User: The target is a TPM domain-containing protein from Hymenobacter lapidarius, possibly just one domain of it, and the binder is a nanobody.

Target: MMGLARRSGGDPLQHDPRILATLMQSLEASLQDVKRVLVYVCDQSDGKQEYRHKLFGLWFQRHNAGRFVRHVVAAANGLYASVIYSKNNPFTSELEDSLPELTNKINQ

Starting binder: QVQLVESGGGLVQAGGSLRLSCAASGRTRSISEMGWFRQAPGKEREFVAAINLWIPITYYADSVKGRFTISRDNAKNTVYLQMNSLKPEDTAVYYCAASRQSPYYPSESDVDYWGQGTQVTVSS

Structure prediction before any mutation:
Amino acid sequence: MMGLARRSGGDPLQHDPRILATLMQSLEASLQDVKRVLVYVCDQSDGKQEYRHKLFGLWFQRHNAGRFVRHVVAAANGLYASVIYSKNNPFTSELEDSLPELTNKINQ
Amino acid sequence: QVQLVESGGGLVQAGGSLRLSCAASGRTRSISEMGWFRQAPGKEREFVAAINLWIPITYYADSVKGRFTISRDNAKNTVYLQMNSLKPEDTAVYYCAASRQSPYYPSESDVDYWGQGTQVTVSS
């Protein structure tokens, strides 16, 4: 059974590297529990969610250092979301088996 | 655990077209993205295109955008690269690549499985 995901919203001050570093620290702290699965949804309230998605993706790729797995599960119609979990999550096989159907459900 | 087999390479005149295929076998349910890299003689291997297998997201290197189209057939566990308006600069070995995650802009470090490569040669 997958752990319940915690959403981290995007920040409108995406040009500030301290905000992205804080987000990464929050991900690291949350995922110290290797069984946990996070769902990160980019904040849509100001219409900049696509930009936040790209910036988060670039930051994550640069700073992850092989610790976490990220799947983009929504990137259309104003919704941008990722699922993130530890590379050492003991439910990795179950996640990989179930995420395609979850992604399909999210994107109906 | 996953095997990738490319086909469709060959010799073509500049301005021509080729379609590459990559069939995946084994534990393919673990793969969330597939794509293509290429390596010209004396150069580093570079990203060409990628497609998410679960949602309709594609990525292209700037050098191929508008000329190449990546697509998928999930029932066959196969991705395709349609290469149009080919230039001599596109001459390279093209490698199929697969990842167990969704990188924003794929790099070699994000690739979990590689194919053997297929030669594409574009004559002037």
């Amino acid at each position: 059974m997958m752990g319940l995901a915690r959403r981290s919203g995007g920040d409108p001050l995406q040009h500030d590297p301290r905000i992205l570093a804080t987000l990464m620290q929050s991900l690291e702290a949350s995922l110290q529990d290797v069984k946990r699965v996070l769902v990160y949804v980019c904040d849509q309230s100001d219409g900049k969610q696509e930009y936040r998605h790209k910036l988060f993706g670039l930051w994550f790729q640069r700073h992850n250092a092989g610790r976490f797995v990220r799947h983009v599960v929504a990137a259309a119609n104003g919704l941008y979301a990722s699922v993130i979990y530890s590379k050492n999550n003991p439910f990795t096989s179950e996640l990989e088996d179930s995420l395609p159907e979850l992604t399909n459900k999210i994107n109906q | 655990q996953v095997q990738l087999v490319e086909s469709g390479g060959g010799l073509v005149q500049a301005g021509g077209s080729l379609r590459l295929s990559c069939a995946a076998s084994g534990r393919t349910r673990s793969i969330s993205e597939m794509g293509w890299f290429r390596q010209a003689p004396g150069k580093e291997r570079e990203f060409v295109a990628a497609i998410n297998l679960w949602i309709p997201i594609t990525y292209y290197a700037d050098s191929v955008k508008g000329r190449f189209t990546i697509s998928r057939d999930n029932a066959k566990n196969t991705v395709y690269l349609q290469m149009n308006s080919l230039k001599p600069e596109d001459t390279a070995v093209y490698y199929c690549a697969a990842s167990r995650q969704s990188p924003y802009y794929p790099s070699e470090s994000d690739v979990d499985y590689w194919g053997q490569g297929t030669q594409v040669t574009v004559s002037s």

Where is the site?

Reply: It spans the target's strand residues F68 to A75 and nearby helical residues, including Q61, S93, E96, D97, L99, P100 and T103. Numbering is sequential along each chain, with no antibody scheme. All structures and affinity changes here are computed, not measured. Each design is compared with the reference, the best so far, initially the starting binder.

User: Binder S30, in CDR1, rests against target E96. What does S30→A do?

Reply: Predicted affinity is about unchanged, so the reference stays. Alanine keeps the contact, suggesting the hydroxyl adds little.

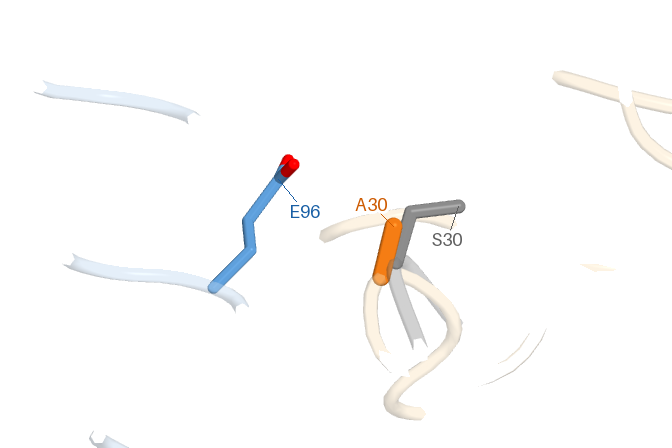
Binder S30→A beside target E96, with the old side chain gray, the new one orange and target residues blue. Here and below, any dashes link polar atoms that lie close in one sampled model; only those that persist from model to model count as bonds in the text.

User: Binder W54, in CDR2, touches target H71, L99, P100 and T103. What about W54→L?

Reply: Predicted affinity increases sharply, making this the reference. Leucine keeps only L99 and P100, while binder N52 gains a hydrogen bond to the target's V72 backbone. A smaller hydrophobic side chain may let the loop settle against the strand.

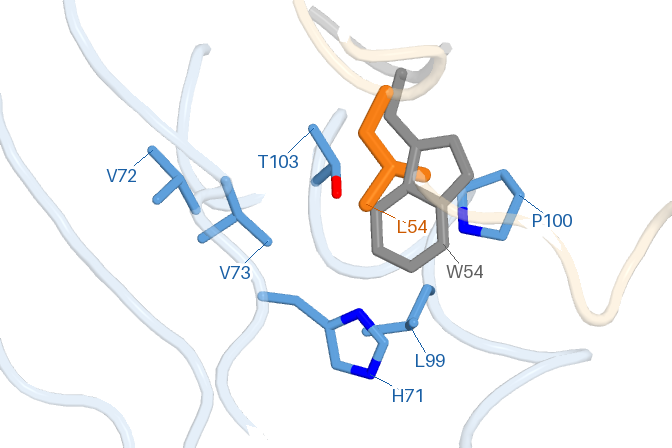
Binder W54→L near target H71, L99, P100 and T103.

User: In CDR3, binder S102 hydrogen-bonds to the backbone of target R70 and V72 and touches H71. And S102→G?

Reply: There is a large decrease in predicted affinity, and the model cannot place the binder reliably. Glycine removes the hydroxyl and adds flexibility, probably loosening the pairing with the strand.

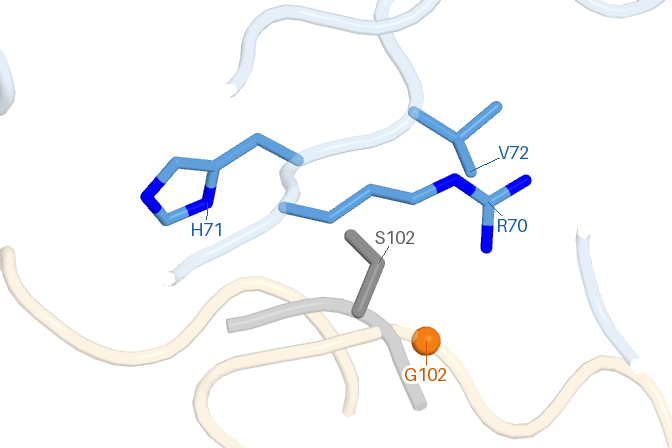
Binder S102→G beside target R70, H71 and V72.

User: Next is R27→Q with Y104→F. Binder R27, in CDR1, forms salt bridges with target E96 and D97 and bonds to the S93 backbone. Binder Y104, in CDR3, contacts target G57, L58 and Q61.

Reply: Predicted affinity decreases steeply. Q27 finds no lasting partner, F104 only grazes target Q61, and binder S102 loses its packing. The lost charge is a plausible cause, but the pair cannot establish that.

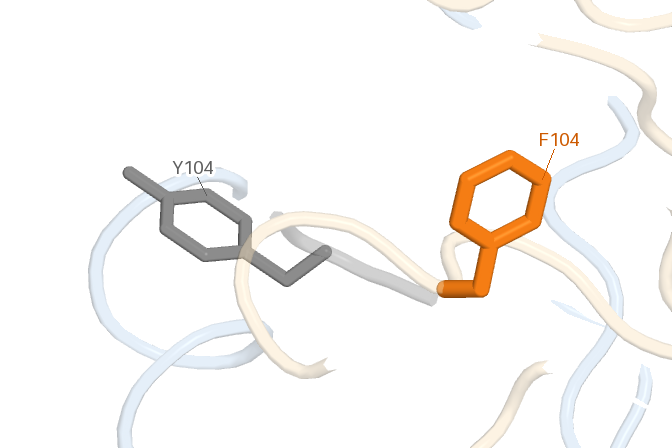
Binder Y104→F, with the old binder laid onto the new pose and no target residue close enough to draw.

User: Binder Q101, in CDR3, only brushes target F68 through H71. What happens with Q101→A?

Reply: Predicted affinity decreases greatly. Alanine still brushes V69 through H71, and binder N52 loses its bond to target V72. The contacts hardly explain so large a change; glutamine may support the loop's shape.

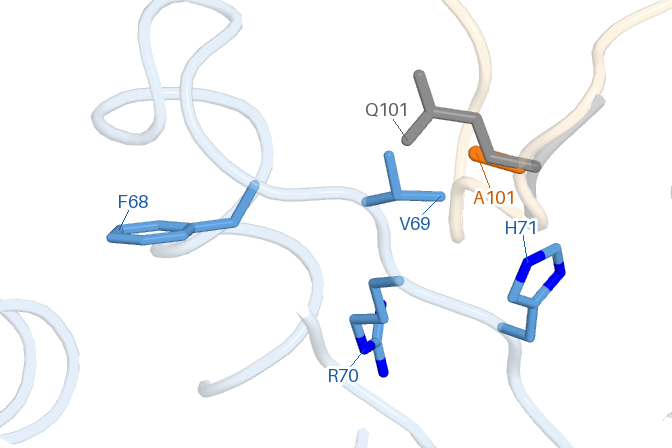
Binder Q101→A beside target F68, V69, R70 and H71.

User: Binder S32, in CDR1, hydrogen-bonds to target H71, and binder D110, in CDR3, lightly touches target Q61. How does S32→N with D110→G fare?

Reply: Predicted affinity holds about level, and neither mutation is kept. N32 retains the bond and adds packing against H71, while G110 leaves the target and binder Y105 loses its bond to Q61. Gains and losses may cancel.

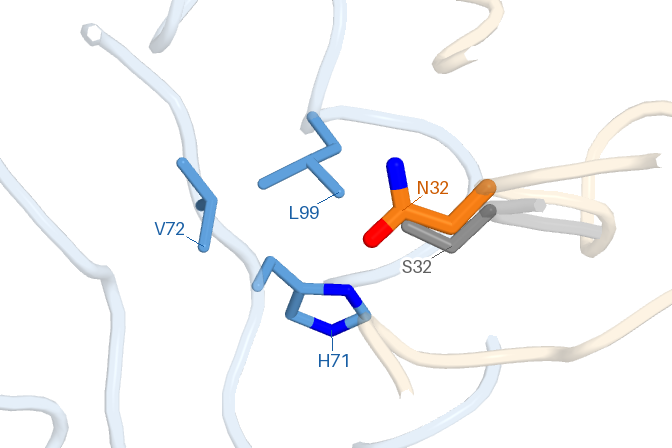
Binder S32→N near target H71, V72 and L99.

User: What about R27→V, at the binder arginine that meets target S93, E96 and D97?

Reply: The decrease in predicted affinity is large. Valine holds none of those contacts. This single mutation suggests the acidic patch needs a long, positive side chain here, which also fits the glutamine result.

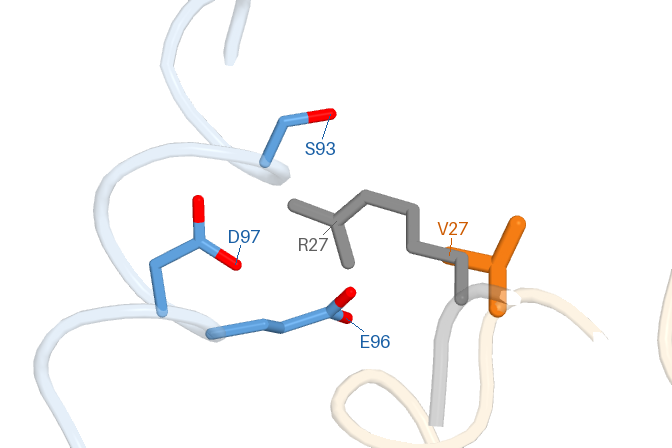
Binder R27→V beside target S93, E96 and D97.

User: Now S32→Q with L54→W. Binder S32 bonds to target H71, and binder L54 lies against target L99 and P100.

Reply: Predicted affinity decreases markedly. Q32 bonds to target H71 and the V72 backbone, and W54 regains target H71 and T103, but binder N52 loses its bond to V72. Added contacts need not mean a better fit. Tryptophan's earlier showing makes it the suspect, though glutamine may contribute.

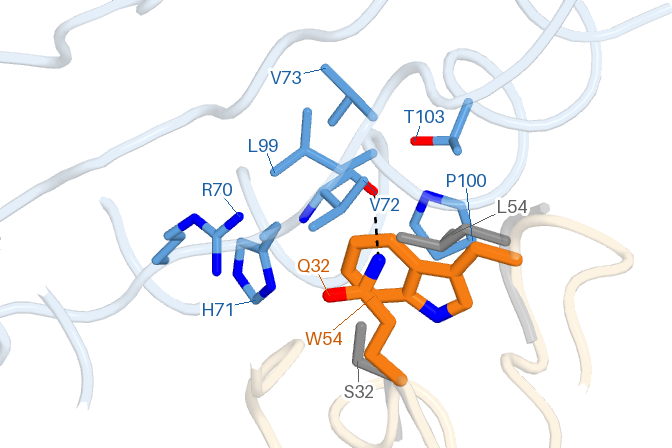
Binder L54→W and S32→Q near target H71, V72, L99, P100 and T103.

User: Binder R29, in CDR1, forms a salt bridge with target D97, and binder R100, in CDR3, forms one with target E96. What of R29→T with R100→F?

Reply: This design brings a large decrease in predicted affinity. T29 hydrogen-bonds to D97, F100 merely skims target V69 and H71, and binder N52 again loses its bond. Removing positive charge opposite an acidic helix probably hurts, though each mutation's share is unknown.

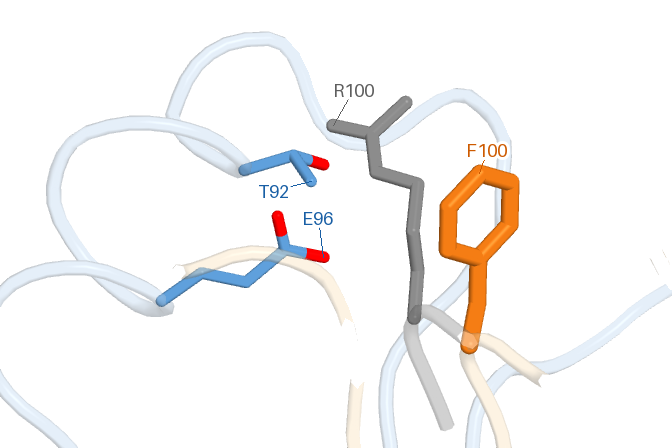
Binder R100→F near target T92 and E96.

User: Binder Y104 lies against target G57 and L58, with a backbone hydrogen bond to Q61. What does Y104→A do?

Reply: Predicted affinity hardly moves, so tyrosine stays. Alanine gives up those contacts and just grazes target R70, suggesting the ring contributes little overall.

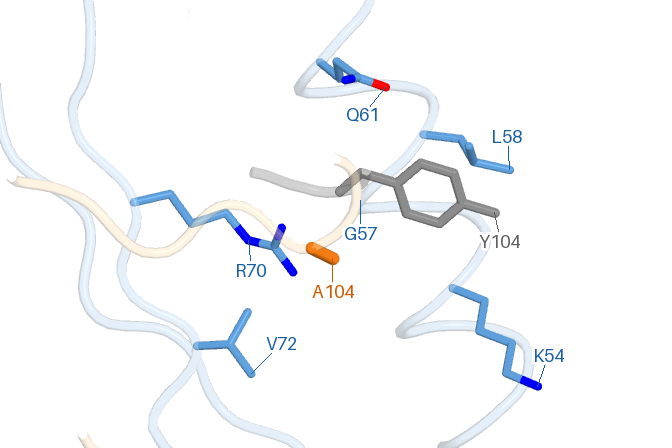
Binder Y104→A near target G57, L58, Q61 and R70.

User: And Y104→D, replacing that same ring beside target G57, L58 and Q61?

Reply: Predicted affinity increases, and this becomes the reference. Aspartate makes only faint contact with target R70 and V72. Since alanine brings no gain, the negative charge may help near R70, although no salt bridge appears.

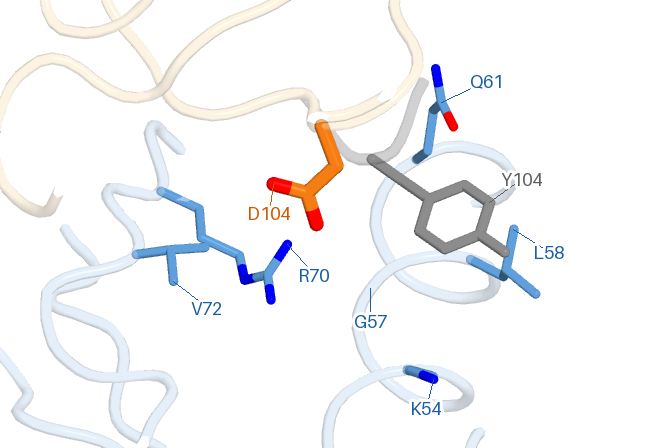
Binder Y104→D near target G57, L58, Q61, R70 and V72.

User: Binder S30 now just grazes target E96, and binder I55, in CDR2, lies along target V72 to A75. How about S30→R with I55→L?

Reply: Predicted affinity decreases substantially, and the binder shifts. R30 engages target S93, E96 and D97, while binder R27 loses S93 and E96. L55 trades target A75 for T103 and N107. The arginines may compete, or leucine may fit the strand poorly.

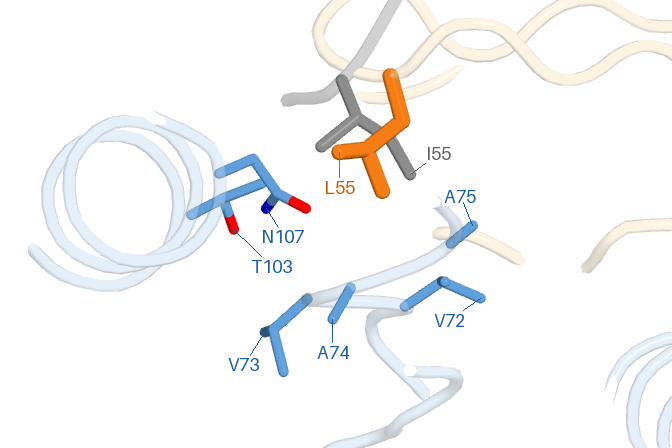
Binder I55→L near target V72 to A75, T103 and N107.

User: What does I55→M do alone, at that same contact with target V72 to A75?

Reply: Again predicted affinity decreases sharply. Methionine loses V72 and A75 and, like leucine, reaches target T103 and N107. Isoleucine's compact, beta-branched shape seems to suit the strand better.

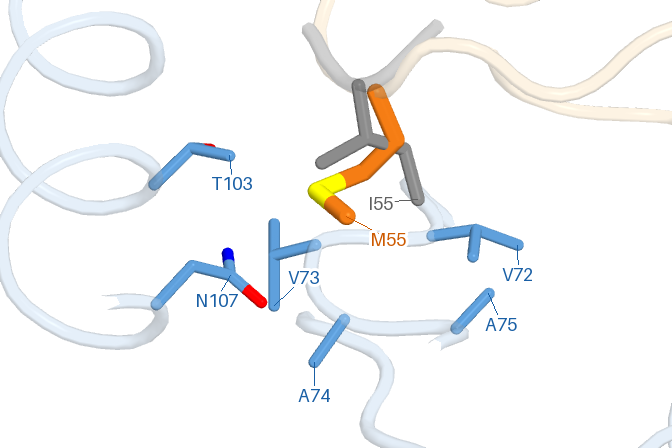
Binder I55→M near target V72 to A75, T103 and N107.

User: Consider L54→S with D104→L. Binder L54 covers target L99 and P100, and binder D104 sits lightly by target R70 and V72.

Reply: Predicted affinity decreases heavily, with no dependable placement of the binder. Losing the hydrophobic contact, the negative charge or both could be responsible.

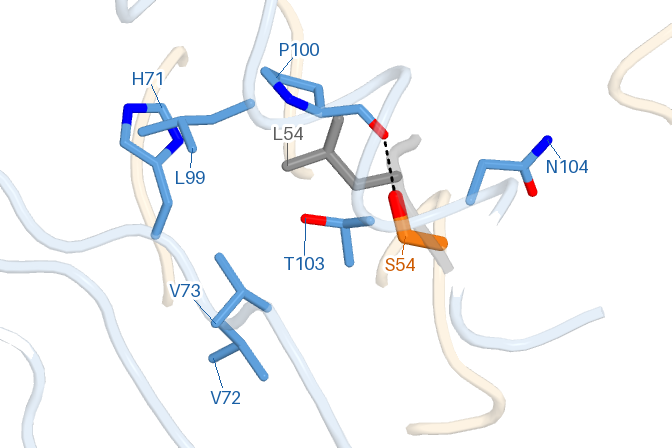
Binder L54→S near target H71, L99, P100 and T103.

User: What about S32→L with R100→K? Binder S32 bonds to target H71, and binder R100 pairs with target E96.

Reply: A large decrease in predicted affinity follows, and the binding geometry is uncertain. Leucine may crowd H71, or lysine may lack arginine's reach despite keeping the charge.

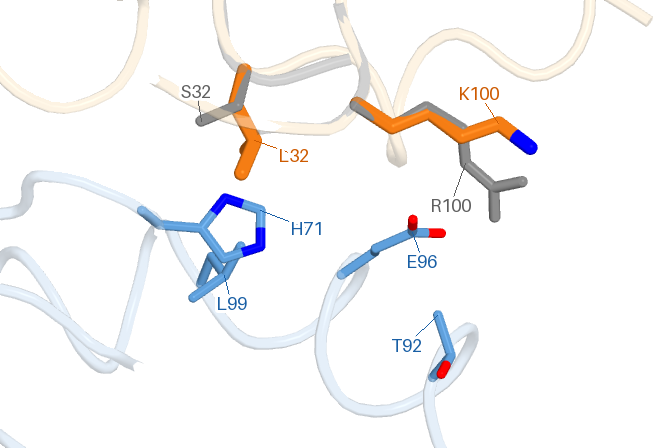
Binder R100→K and S32→L, laid onto the earlier design's pose, near target H71, T92, E96 and L99.

User: Binder S102 still sits along target R70, H71 and V72. How does S102→T fare?

Reply: Predicted affinity is essentially the same, and serine remains. Threonine preserves the bonds to the R70 and V72 backbone. Set beside glycine, this suggests a small hydroxyl side chain suits the position.

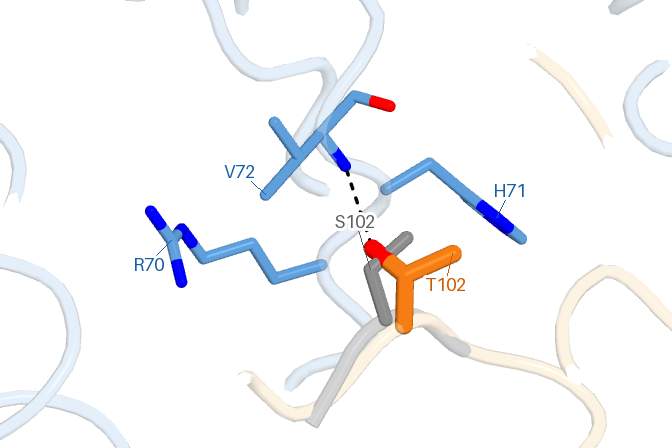
Binder S102→T beside target R70, H71 and V72.

User: And S32→A, at the binder serine bonded to target H71?

Reply: Predicted affinity shows no real change, so the reference stands. Alanine only brushes H71, but binder S102 gains hydrogen bonds to target H71 and V72, perhaps compensating.

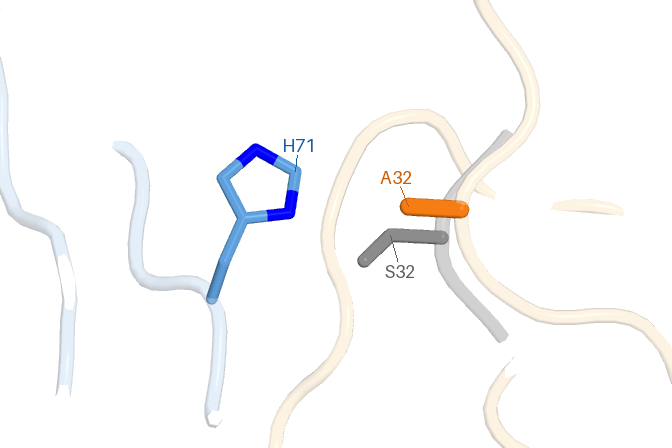
Binder S32→A beside target H71.

User: What of R100→M with S102→K? Binder R100 pairs with target E96, and binder S102 bonds to the target strand at R70 and V72.

Reply: Predicted affinity decreases strongly, and the model settles on no trustworthy complex. Methionine cannot form the salt bridge, and lysine may be too long for the strand contact; either could be the cause.

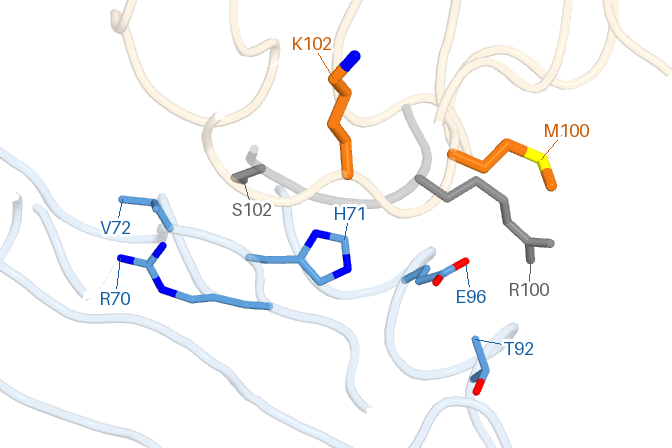
Binder S102→K and R100→M near target R70, H71, V72, T92 and E96.

User: Binder I57, in CDR2, grazes target A75, and binder S107, in CDR3, grazes target Q61. What does I57→N with S107→R do?

Reply: Predicted affinity increases, and both mutations enter the reference. N57 hydrogen-bonds to the A75 backbone, while R107 rests against Q61 and bonds to its backbone. Binder R29 loses its salt bridge to target D97. The new bonds probably secure the interface's edges, but neither mutation can be credited alone.

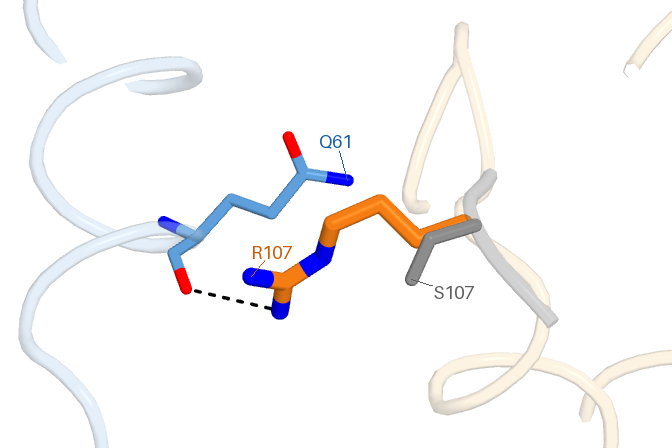
Binder S107→R beside target Q61.

User: Which design is best overall?

Reply: The one carrying W54→L, I57→N, Y104→D and S107→R. Its predicted affinity is far above the starting binder's, and its interface is confidently modelled.

Final binder: QVQLVESGGGLVQAGGSLRLSCAASGRTRSISEMGWFRQAPGKEREFVAAINLLIPNTYYADSVKGRFTISRDNAKNTVYLQMNSLKPEDTAVYYCAASRQSPDYPRESDVDYWGQGTQVTVSS

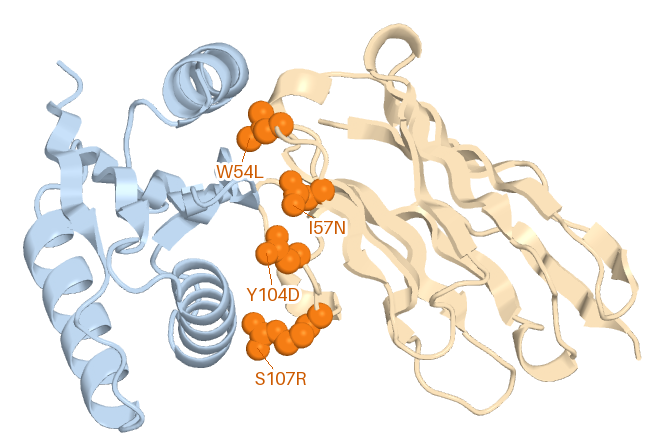
The final complex, with the target pale blue, the binder pale orange and side chains that differ from the start as orange spheres.

User: So what does this target want from a binder?

Reply: The predictions favor hydrogen bonds along the target's strand backbone from R70 to A75, supplied by binder N52, N57, Q101 and a small hydroxyl residue at 102. They favor binder isoleucine at 55 along that strand, and leucine at 54 against target L99 and P100.

Opposite target E96 and D97, they favor binder arginine at 27 and probably at 100, though 100 never changes alone. Binder aspartate at 104 suits the neighborhood of target R70, and arginine at 107 by target Q61 is favored together with N57. Binder positions 30 and 32 tolerate alanine.

The predictions argue against binder tryptophan at 54, methionine at 55, alanine at 101, glycine at 102 and losing the charge at 27, and against adding bulk merely to gain contacts.